# A helical minibinder against a TNFR-Cys domain-containing protein

The target was a TNFR-Cys domain-containing protein from Amniota, named for the cysteine-rich repeats typical of the tumour necrosis factor receptor family.

Target sequence: RLPREDVGARPWRCSRPGWWFHTNAVSLPELICDKCPAGTYVSKHCTKSTLRECSPCPDGTFTKHENGIERCHPCRKPCELPMIEKTHCTALTDRECTCLSGTFQINDTCVPYTVCPVGWGVRKKGTETEDVRCKPCPRGTFSDVPSSVMKCKTYTDCFGKNMRMERPTKL

The site was formed mostly by loops. It ran from the target's Leu81 and Pro82, past Leu100 to Thr103 and Pro112 to Val115, to the stretch between Phe142 and Met163. The binder had 64 residues, arranged as two helices joined by a loop.

Starting binder: MMSLAKLRILIRLLEILLAQAEAEQRSGYLEDGDRRTNRRNIRRYRRTLRRYERRYRRAARAAQ

In silico complex, binder last:
Amino acid sequence: RLPREDVGARPWRCSRPGWWFHTNAVSLPELICDKCPAGTYVSKHCTKSTLRECSPCPDGTFTKHENGIERCHPCRKPCELPMIEKTHCTALTDRECTCLSGTFQINDTCVPYTVCPVGWGVRKKGTETEDVRCKPCPRGTFSDVPSSVMKCKTYTDCFGKNMRMERPTKL
Amino acid sequence: MMSLAKLRILIRLLEILLAQAEAEQRSGYLEDGDRRTNRRNIRRYRRTLRRYERRYRRAARAAQ
């Protein structure tokens, strides 16, 4: 191994992402290098005479921010049904999974939304993590199919919007 | 990889979601945005269901 450098010199050292700094006064100083941009990593650290080199993250890895790291973070494992990809794995972004449409997440499981029965409509639509909330349809309104998305409708909604009145094909 | 029991649970979930979405699509009062989203979901459920039914049949034969 090479001898240590002279105490009176302060060589640059690359270490942490975005936080390269000088060490204390009685030791060799840390080098300060430019960061690599998001989507890349440090493939070659700077020296006193050379700039750092950045390389693109390999497939299946990412960096979200400017950094000085030697290896991109691996993306999460592929989503398995009933989970689907919300965010794809790219050099800039980690993979994110969410429940299949029509279901919402409770802990590590996907649960179908509550279905509002005939005569009830959606009060609050479901989200990725919250169930649908139903309400009984008020007088003068209706809901003619069990549904997790349909709100109670007035009979005038059809006429006021110049929509044709249609007979239910099946009850 | 995936067991027959897990495949059957997923197939059942997709069958339930598809039947519900098809019933909603037949309603004359679903709003246009919801109708478009629902039509897209129906296509996705059908495609995914067929894929998992084939996987189930293959796995069931291999277990015989």
């Amino acid at each position: 191994r090479l001898p240590r450098e002279d105490v009176g010199a302060r060589p640059w050292r690359c270490s942490r992402p975005g936080w390269w700094f000088h060490t204390n006064a009685v030791s060799l100083p840390e080098l300060i290098c430019d960061k690599c941009p998001a989507g890349t990593y440090v493939s070659k650290h700077c020296t006193k005479s050379t700039l750092r080199e950045c390389s693109p993250c390999p497939d299946g890895t990412f960096t979200k921010h400017e950094n000085g790291i030697e290896r991109c973070h691996p993306c999460r494992k592929p989503c398995e049904l009933p989970m689907i990809e919300k965010t794809h794995c790219t050099a800039l972004t980690d993979r994110e999974c969410t429940c299949l449409s029509g279901t919402f997440q409770i802990n590590d499981t996907c649960v179908p939304y509550t279905v509002c029965p005939v005569g009830w409509g959606v009060r609050k639509k479901g989200t990725e993590t919250e169930d649908v909330r139903c309400k009984p349809c008020p007088r003068g309104t209706f809901s003619d199919v069990p549904s997790s998305v349909m709100k109670c409708k007035t009979y005038t909604d059809c006429f006021g919007k110049n929509m044709r009145m249609e007979r239910p094909t099946k009850l | 990889m995936m067991s027959l029991a897990k495949l059957r649970i997923l197939i059942r979930l997709l069958e339930i979601l598809l039947a519900q979405a098809e019933a909603e699509q037949r309603s004359g009062y679903l709003e246009d945005g919801d109708r478009r989203t629902n039509r897209r979901n129906i296509r996705r459920y059908r495609r995914t269901l067929r894929r998992y039914e084939r996987r189930y049949r293959r796995a069931a034969r291999a277990a015989q």

All structures and binding outcomes here came from computation, and none was measured. A script chose the substitutions, which were always in the binder, and each mutant was built from and compared with the running best.

## The helices and their connecting loop

The first mutant changed Leu10 to Ser and Gln20 to Asp, and was predicted to impair binding severely. In the first helix, Leu10 had rested against the target's Leu81 and Pro82, while Gln20 had touched target Val115 and hydrogen-bonded to the backbone of target Pro146. The mutant could not be placed reliably. Serine offers little hydrophobic surface and aspartate cannot donate a hydrogen bond, so either could have been responsible.

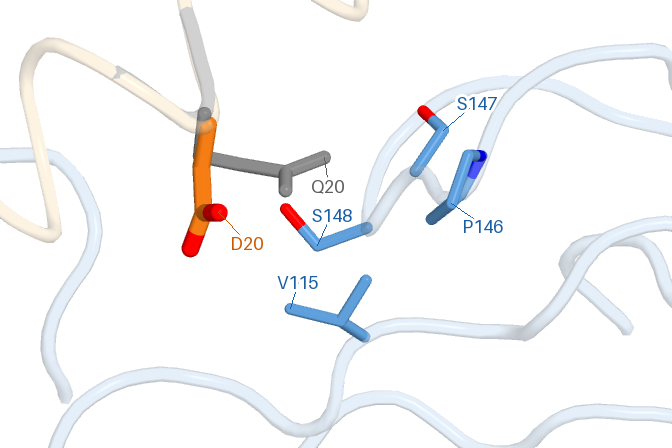
Gln20 to Asp, laid onto the earlier pose beside target Val115, Pro146, Ser147 and Ser148, with the old side chain gray, the new one orange and target residues blue. The close-ups each come from a single predicted structure, whose polar contacts are dashed; only those that persist from model to model count as bonds in the text.

With Leu14 to Phe, Tyr29 to Gln and Tyr45 to Arg, the modelled interface deteriorated sharply. Leu14 had only grazed target Leu100. Tyr29, in the loop, had lain against target Phe142, Asp144, Lys153 and Cys158, and Tyr45, in the second helix, had touched target Leu100 and hydrogen-bonded to the backbone of target Ser101. No trustworthy pose emerged, plausibly because both rings were lost.

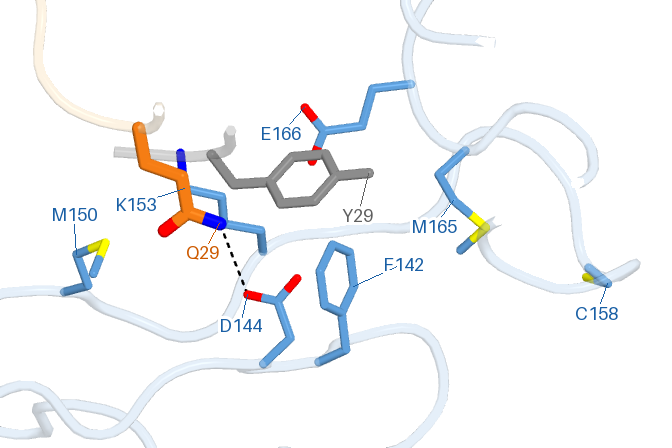
Tyr29 to Gln, with target Phe142, Asp144, Lys153 and Cys158.

## Binder position 24 and the target's serine pair

Changing Leu14 to Gln and Glu24 to Leu was expected to hurt a great deal. Glu24 had hydrogen-bonded to target Ser147 and the backbone of target Ser148, which a leucine side chain cannot do. The binder adopted a different pose, with Leu24 against target Ser49 and Gln14 making no lasting contact.

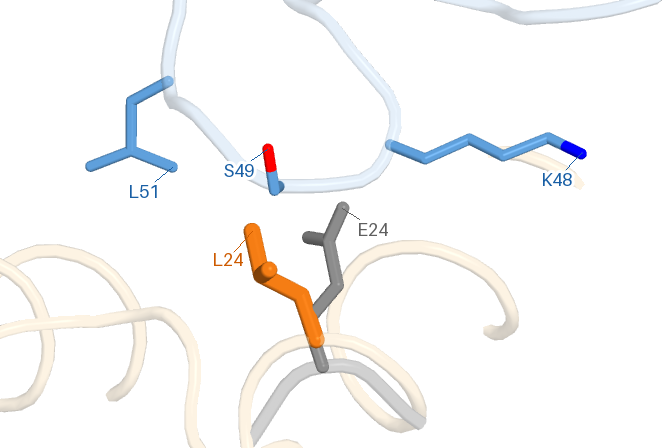
Glu24 to Leu, with the old binder laid onto the new pose near target Lys48, Ser49 and Leu51.

Glu24 to Gln, paired with Glu31 to Leu, was also predicted to impair binding heavily. Glutamine kept the length of Glu24 but not its charge, and leucine could not replace the salt bridge from Glu31, in the loop, to target Lys153. The pose became uncertain, and the two losses of charge could not be told apart.

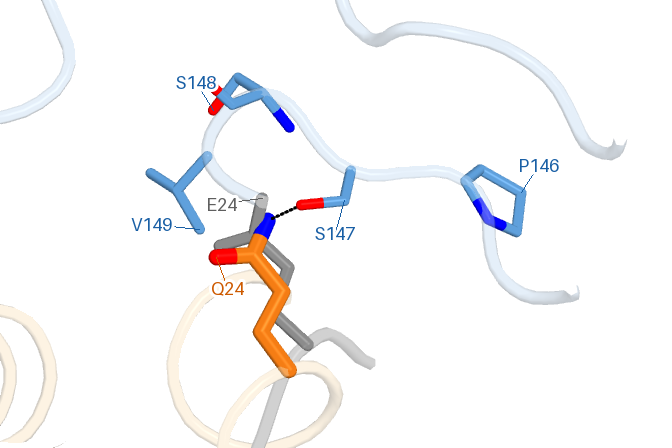
Glu24 to Gln, with target Pro146, Ser147, Ser148 and Val149.

The modelled interface became far poorer in the mutant carrying Glu24 to Met, Arg44 to Ile and Arg51 to Gln. In the second helix, Arg44 had only brushed target Ile84 and Leu100, and Arg51 had no persistent contact. Losing the hydrogen bonds of Glu24 was therefore the likeliest reason that no reliable pose was found.

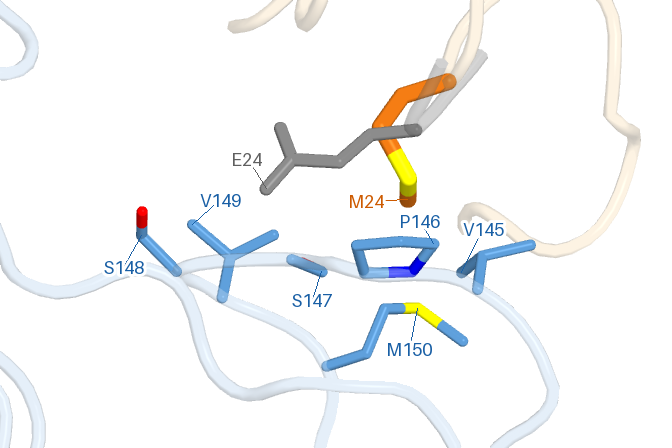
Glu24 to Met, beside the target loop from Val145 to Met150.

## The leucine face of the first helix

Leu10 to Tyr, Leu13 to His and Leu30 to Met were together expected to hurt badly. These leucines had covered the target's Leu81 and Pro82, its Pro112, and its Met150, respectively. The mutant had no dependable placement. Polar groups on tyrosine and histidine may have been costly to bury against such nonpolar partners.

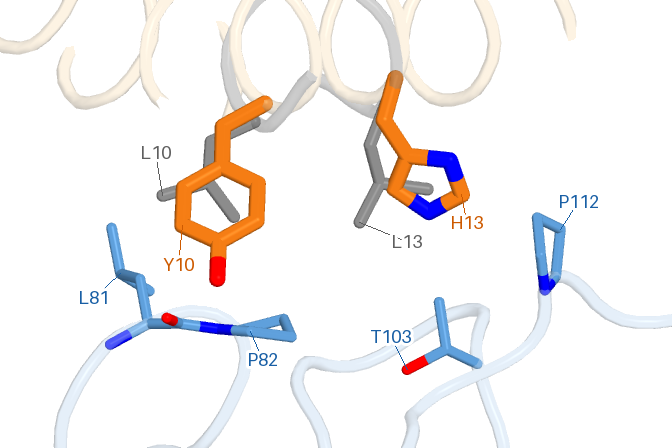
Leu10 to Tyr and Leu13 to His, laid onto the earlier pose near target Leu81, Pro82, Thr103 and Pro112.

A large predicted loss of binding followed Leu13 to Gln and Asn41 to Leu. Leu13 had sat against target Pro112, whereas Asn41, in the second helix, had scarcely reached target Ser101. The pose was unresolved, but an amide seemed a poor substitute for leucine against a proline ring.

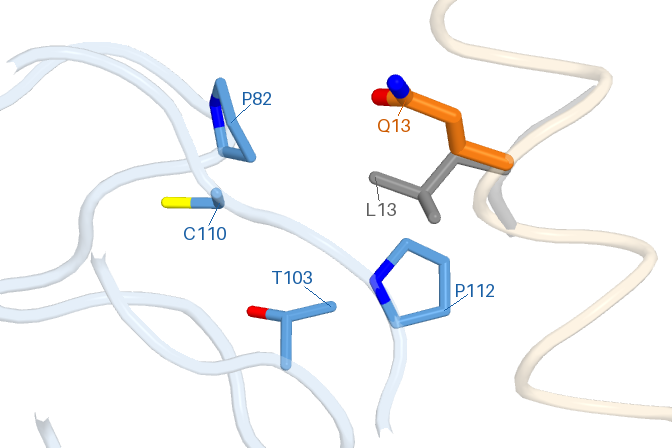
Leu13 to Gln, laid onto the earlier pose near target Pro82, Thr103, Cys110 and Pro112.

Leu17 to Ile with Arg44 to Gln made the modelled interface deteriorate greatly. Leu17 had nestled against target Leu100, Gly102 and Thr103, while Arg44 had been peripheral. No convincing pose remained. Isoleucine branches closer to the backbone and may have fitted this surface badly, although Arg44 had also been replaced in an earlier unfavorable mutant and could not be dismissed.

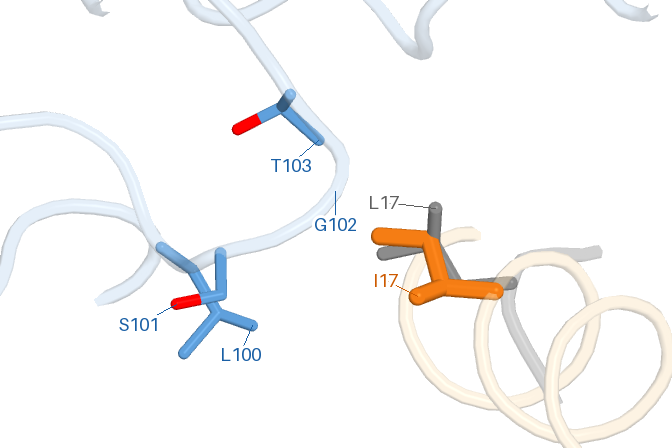
Leu17 to Ile, with target Leu100, Ser101, Gly102 and Thr103.

## Acidic contacts and the patch around target Leu81

The mutant with Arg26 to Lys and Asp34 to Gly was predicted to bind far more weakly. Arg26 had no regular partner on the target, but Asp34 had formed a salt bridge with target Lys125. Glycine removed that charge and may have loosened the second helix, either of which could account for the lack of a settled pose.

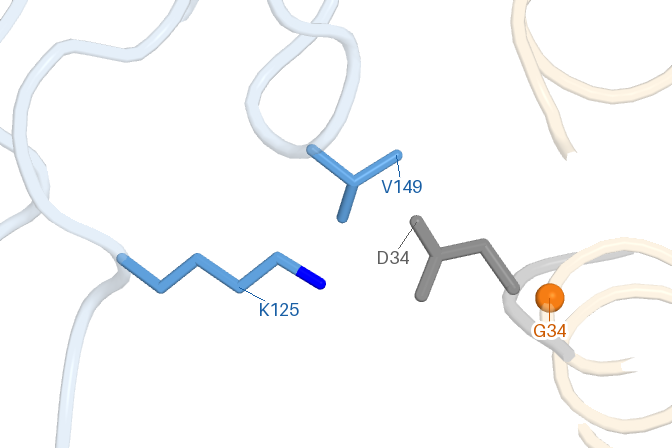
Asp34 to Gly, laid onto the earlier pose near target Lys125 and Val149.

Leu10 to Phe and Glu24 to Asp were predicted to improve binding, and this mutant became the running best. Phe10 kept the contacts with target Leu81 and Pro82 and also reached target Ile84 and Leu100, suggesting that a larger nonpolar side chain covered the patch more fully. Asp24 retained the hydrogen bond to target Ser147, gave up the one to target Ser148, and lay against target Val149 and Met150.

Elsewhere, binder Leu14 settled onto target Leu100 and binder Tyr45 onto target Ser101. Binder Gln20 lost its hold on target Val115 and Pro146, and binder Tyr29 left target Cys158. The gain could not be assigned to either substitution alone.

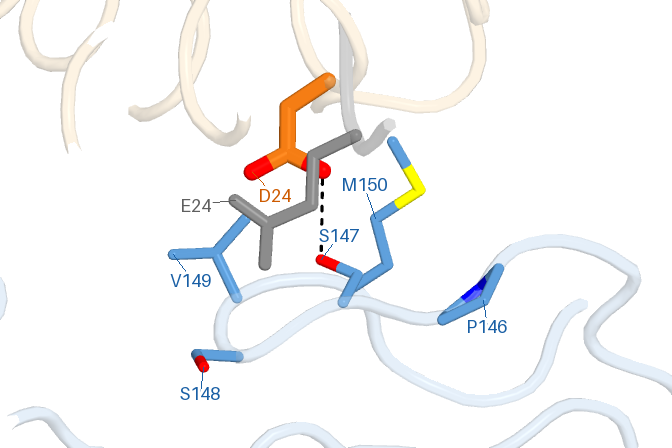
Glu24 to Asp, with target Ser147, Ser148, Val149 and Met150.

Phe10 to Trp, Glu31 to Lys and Tyr52 to Asp were expected to hurt. Trp10 touched the same target residues as Phe10. However, Lys31 lost the salt bridge to target Lys153, as like charges would suggest, and Asp52 lost the contact that the tyrosine had made from the second helix to target Leu81. Binder Leu14 also slipped off target Leu100, and binder Tyr29 lost its contact with target Phe142 and its backbone hydrogen bond to target Lys153.

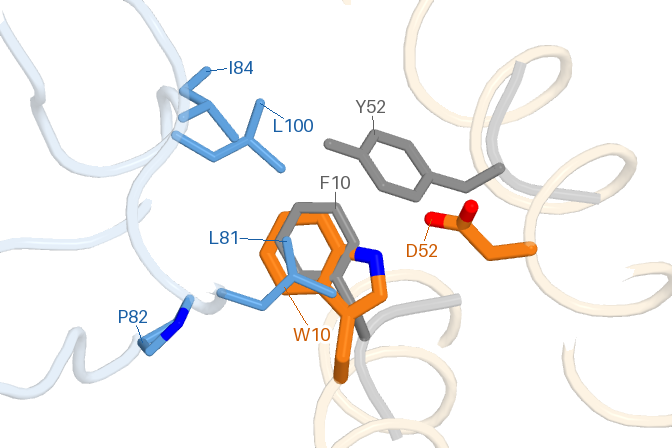
Phe10 to Trp and Tyr52 to Asp, with target Leu81, Pro82, Ile84 and Leu100.

## Binder position 29 and the surface around target Phe142

The modelled interface deteriorated drastically with Asp24 to Lys, Tyr29 to Leu and Tyr45 to Val. In the running best, Tyr29 had spread across target Phe142, Asp144, Met150, Lys153 and Met163, while Asp24 and Tyr45 had hydrogen-bonded to target Ser147 and Ser101, respectively. Reversing a charge and removing both rings left no credible pose and no single identifiable cause.

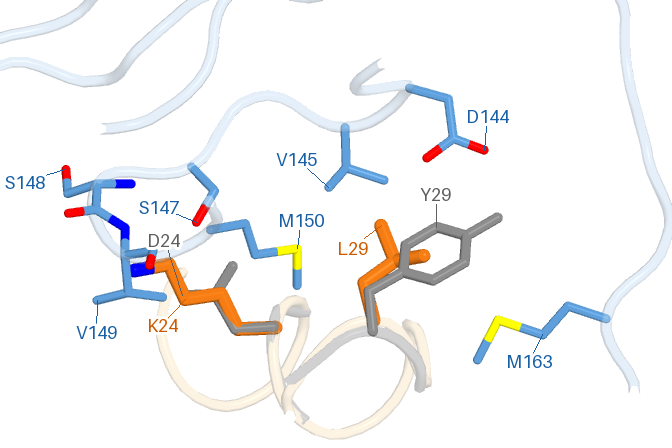
Tyr29 to Leu and Asp24 to Lys, laid onto the earlier pose near target Asp144, Ser147, Met150 and Met163.

Leu13 to Tyr, Ser27 to Phe and Tyr29 to Met were predicted to impair binding greatly. Leu13 had been touching target Thr103, and Ser27 had lightly met target Met150 and Met163. The mutant could not be positioned with confidence. New rings may have crowded both spots, while methionine lacked the flat face of Tyr29.

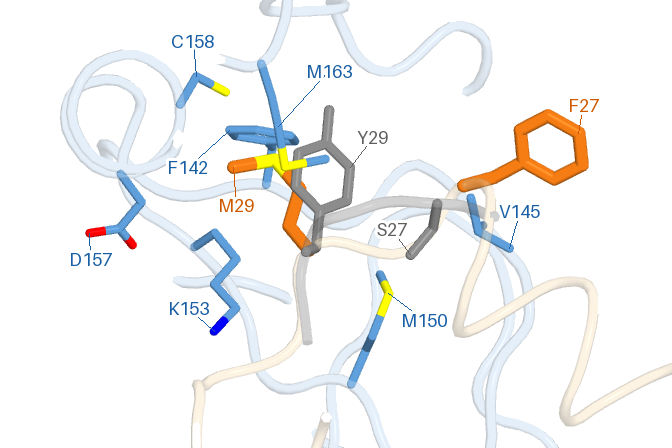
Tyr29 to Met and Ser27 to Phe, with target Phe142, Val145, Met150, Lys153 and Met163.

With Ile9 to Ala, Gln20 to Arg and Tyr29 to Trp, the modelled interface improved, and all three were carried into the new running best. Position 9 made no sustained contact before or after. Gln20 had been only skimming target Val115, whereas Arg20 leaned on it and hydrogen-bonded to the backbone of target Tyr113.

Trp29 kept target Phe142, Lys153 and Met163 as partners, left target Met150, added target Asp157, Cys158 and Lys161, and hydrogen-bonded to target Asp144. Binder Tyr45 no longer pressed against target Ser101. The reach of arginine and the broader ring of tryptophan were both plausible contributors, but neither was tested alone.

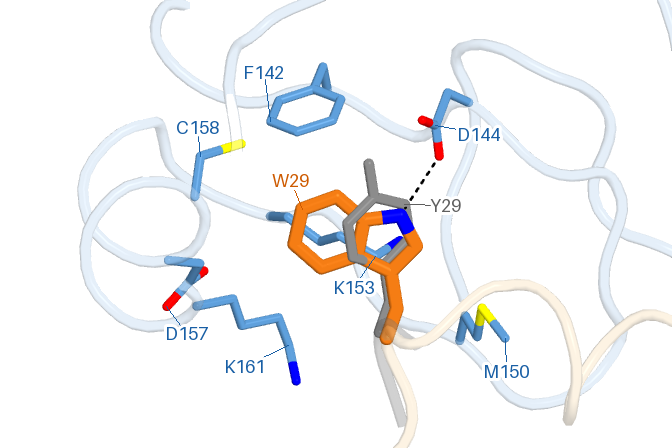
Tyr29 to Trp, with target Phe142, Asp144, Lys153, Asp157, Cys158 and Lys161.

## The margins of the interface

Met2 to Pro, Arg8 to Leu and Ala23 to Arg left predicted binding essentially unchanged, and were not kept. Pro2 touched target Leu81 as methionine had, and position 8 stayed out of contact. Unlike alanine, Arg23 reached the target, lying against Val145 and hydrogen-bonding to the backbone of Pro146, but without a net benefit.

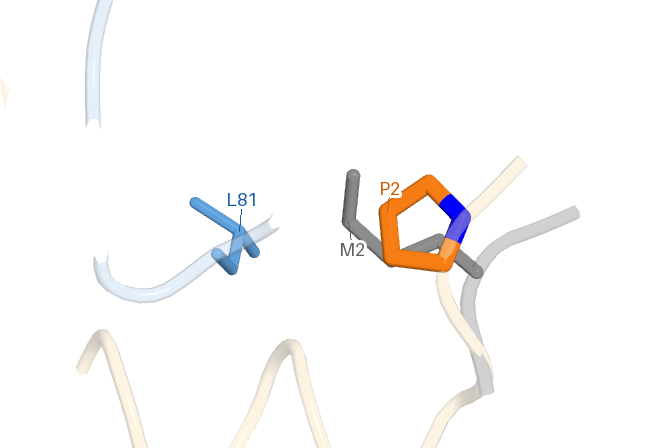
Met2 to Pro, beside target Leu81.

Ala23 to Arg, this time with Glu53 to Arg and Ala60 to Val, was expected neither to help nor to hurt. Arg23 again engaged target Val145 and Pro146, and the two second-helix positions remained clear of the target. Its hydrogen bond may merely have replaced one to water.

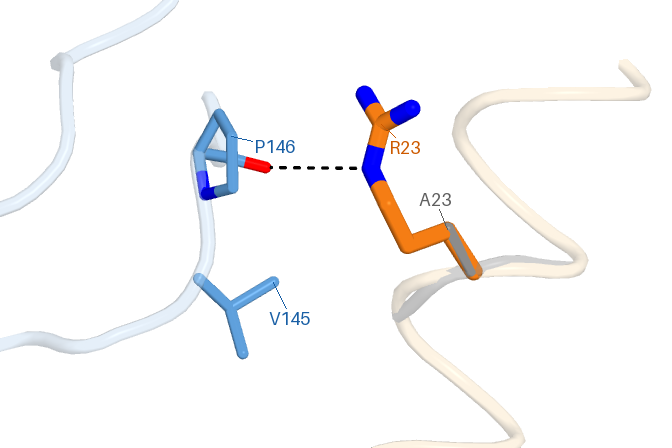
Ala23 to Arg, with target Val145 and Pro146.

Lys6 to Arg and Leu14 to Phe brought a steep predicted decline in binding. Lys6 had been only faintly in touch with target Glu80 and Leu81, while Leu14 had rested on target Leu100. As in the earlier mutant containing Phe14, no reliable pose appeared, suggesting that the ring was too bulky there.

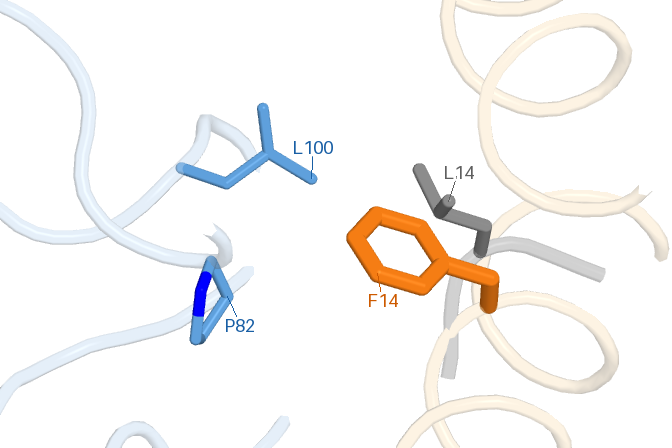
Leu14 to Phe, with target Pro82 and Leu100.

The modelled interface held about level with Ala23 to Arg and Asn41 to Asp, so the running best stood. Arg23 touched target Val145, Asp41 turned a glancing contact with target Ser101 into a hydrogen bond, and binder Trp29 gained a backbone hydrogen bond to target Lys153. The contacts did not reveal why these additions brought no advantage.

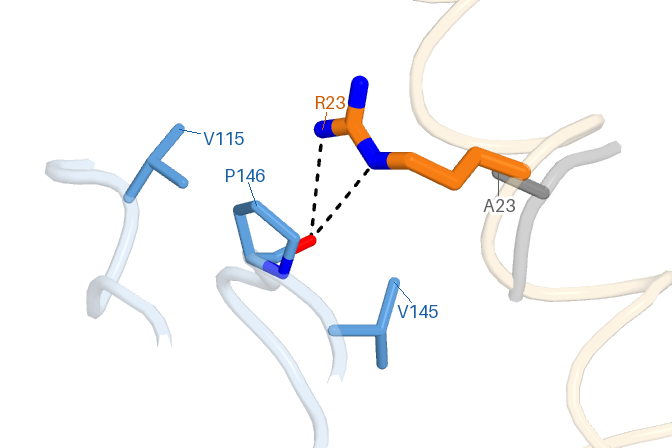
Ala23 to Arg, with target Val115, Val145 and Pro146.

Arg20 to Lys, Asn41 to Asp and Tyr52 to Phe were predicted to impair binding. Lys20 preserved the contacts with target Tyr113 and Val115, Asp41 again bonded to target Ser101, and Phe52 stayed against target Leu81. The contacts thus left the decline unexplained. Since Asp41 had appeared in a neutral mutant, the other two substitutions were the likelier causes.

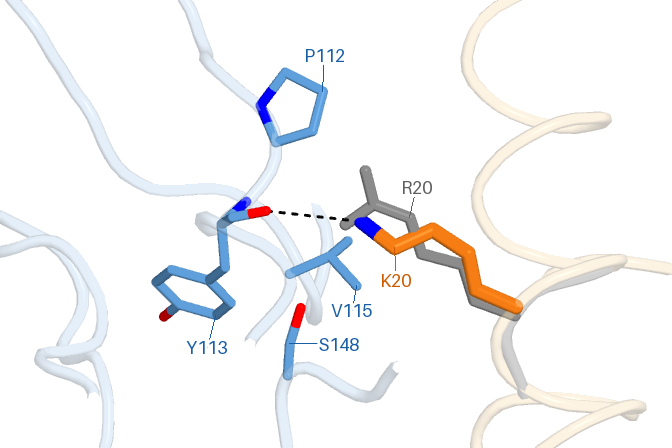
Arg20 to Lys, with target Pro112, Tyr113, Val115 and Ser148.

## What the target wants from a binder

The best design overall differed from the start by Ile9 to Ala, Leu10 to Phe, Gln20 to Arg, Glu24 to Asp and Tyr29 to Trp. It was predicted to bind better, with a confidently modelled interface.

Final binder: MMSLAKLRAFIRLLEILLARAEADQRSGWLEDGDRRTNRRNIRRYRRTLRRYERRYRRAARAAQ

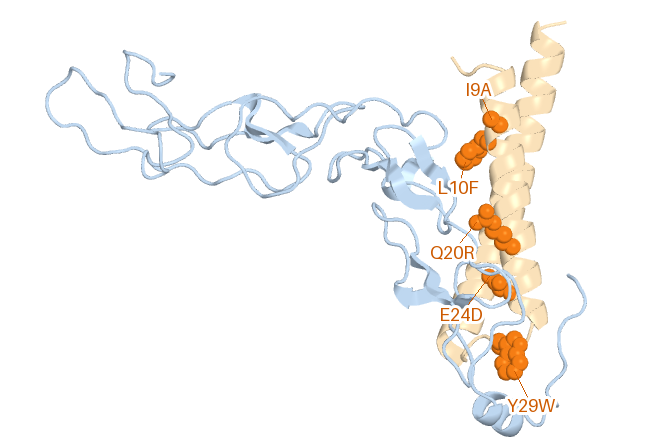
The whole final complex, with the target pale blue, the binder pale orange and the side chains that differ from the start as orange spheres.

Because every mutant combined substitutions, preferences at individual positions remained inferences. The predictions favored a nonpolar face on the binder's first helix: Phe10 over target Leu81, Pro82, Ile84 and Leu100, with leucines at 13, 14 and 17 against target Leu100, Gly102, Thr103 and Pro112. Further along, they favored arginine at 20, reaching the backbone of target Tyr113, and an acidic residue at 24, facing target Ser147.

In the binder's loop, the predictions favored a large aromatic at 29, with tryptophan both covering the surface around target Phe142 and bonding to target Asp144. Ser27 and Leu30 supported it at target Met150, while Tyr45 and Tyr52 held the second helix against target Ser101 and Leu81.

The predictions argued against hydroxyl-bearing residues at binder position 10, replacing the first-helix leucines at 13, 14 and 17, and losing the acid at 24 or the rings at 29 and 45. Mutants that removed Glu31 or Asp34 also fared poorly, although their salt bridges were not among the final design's contacts. Extra contacts from binder positions 23 and 41 offered no predicted gain.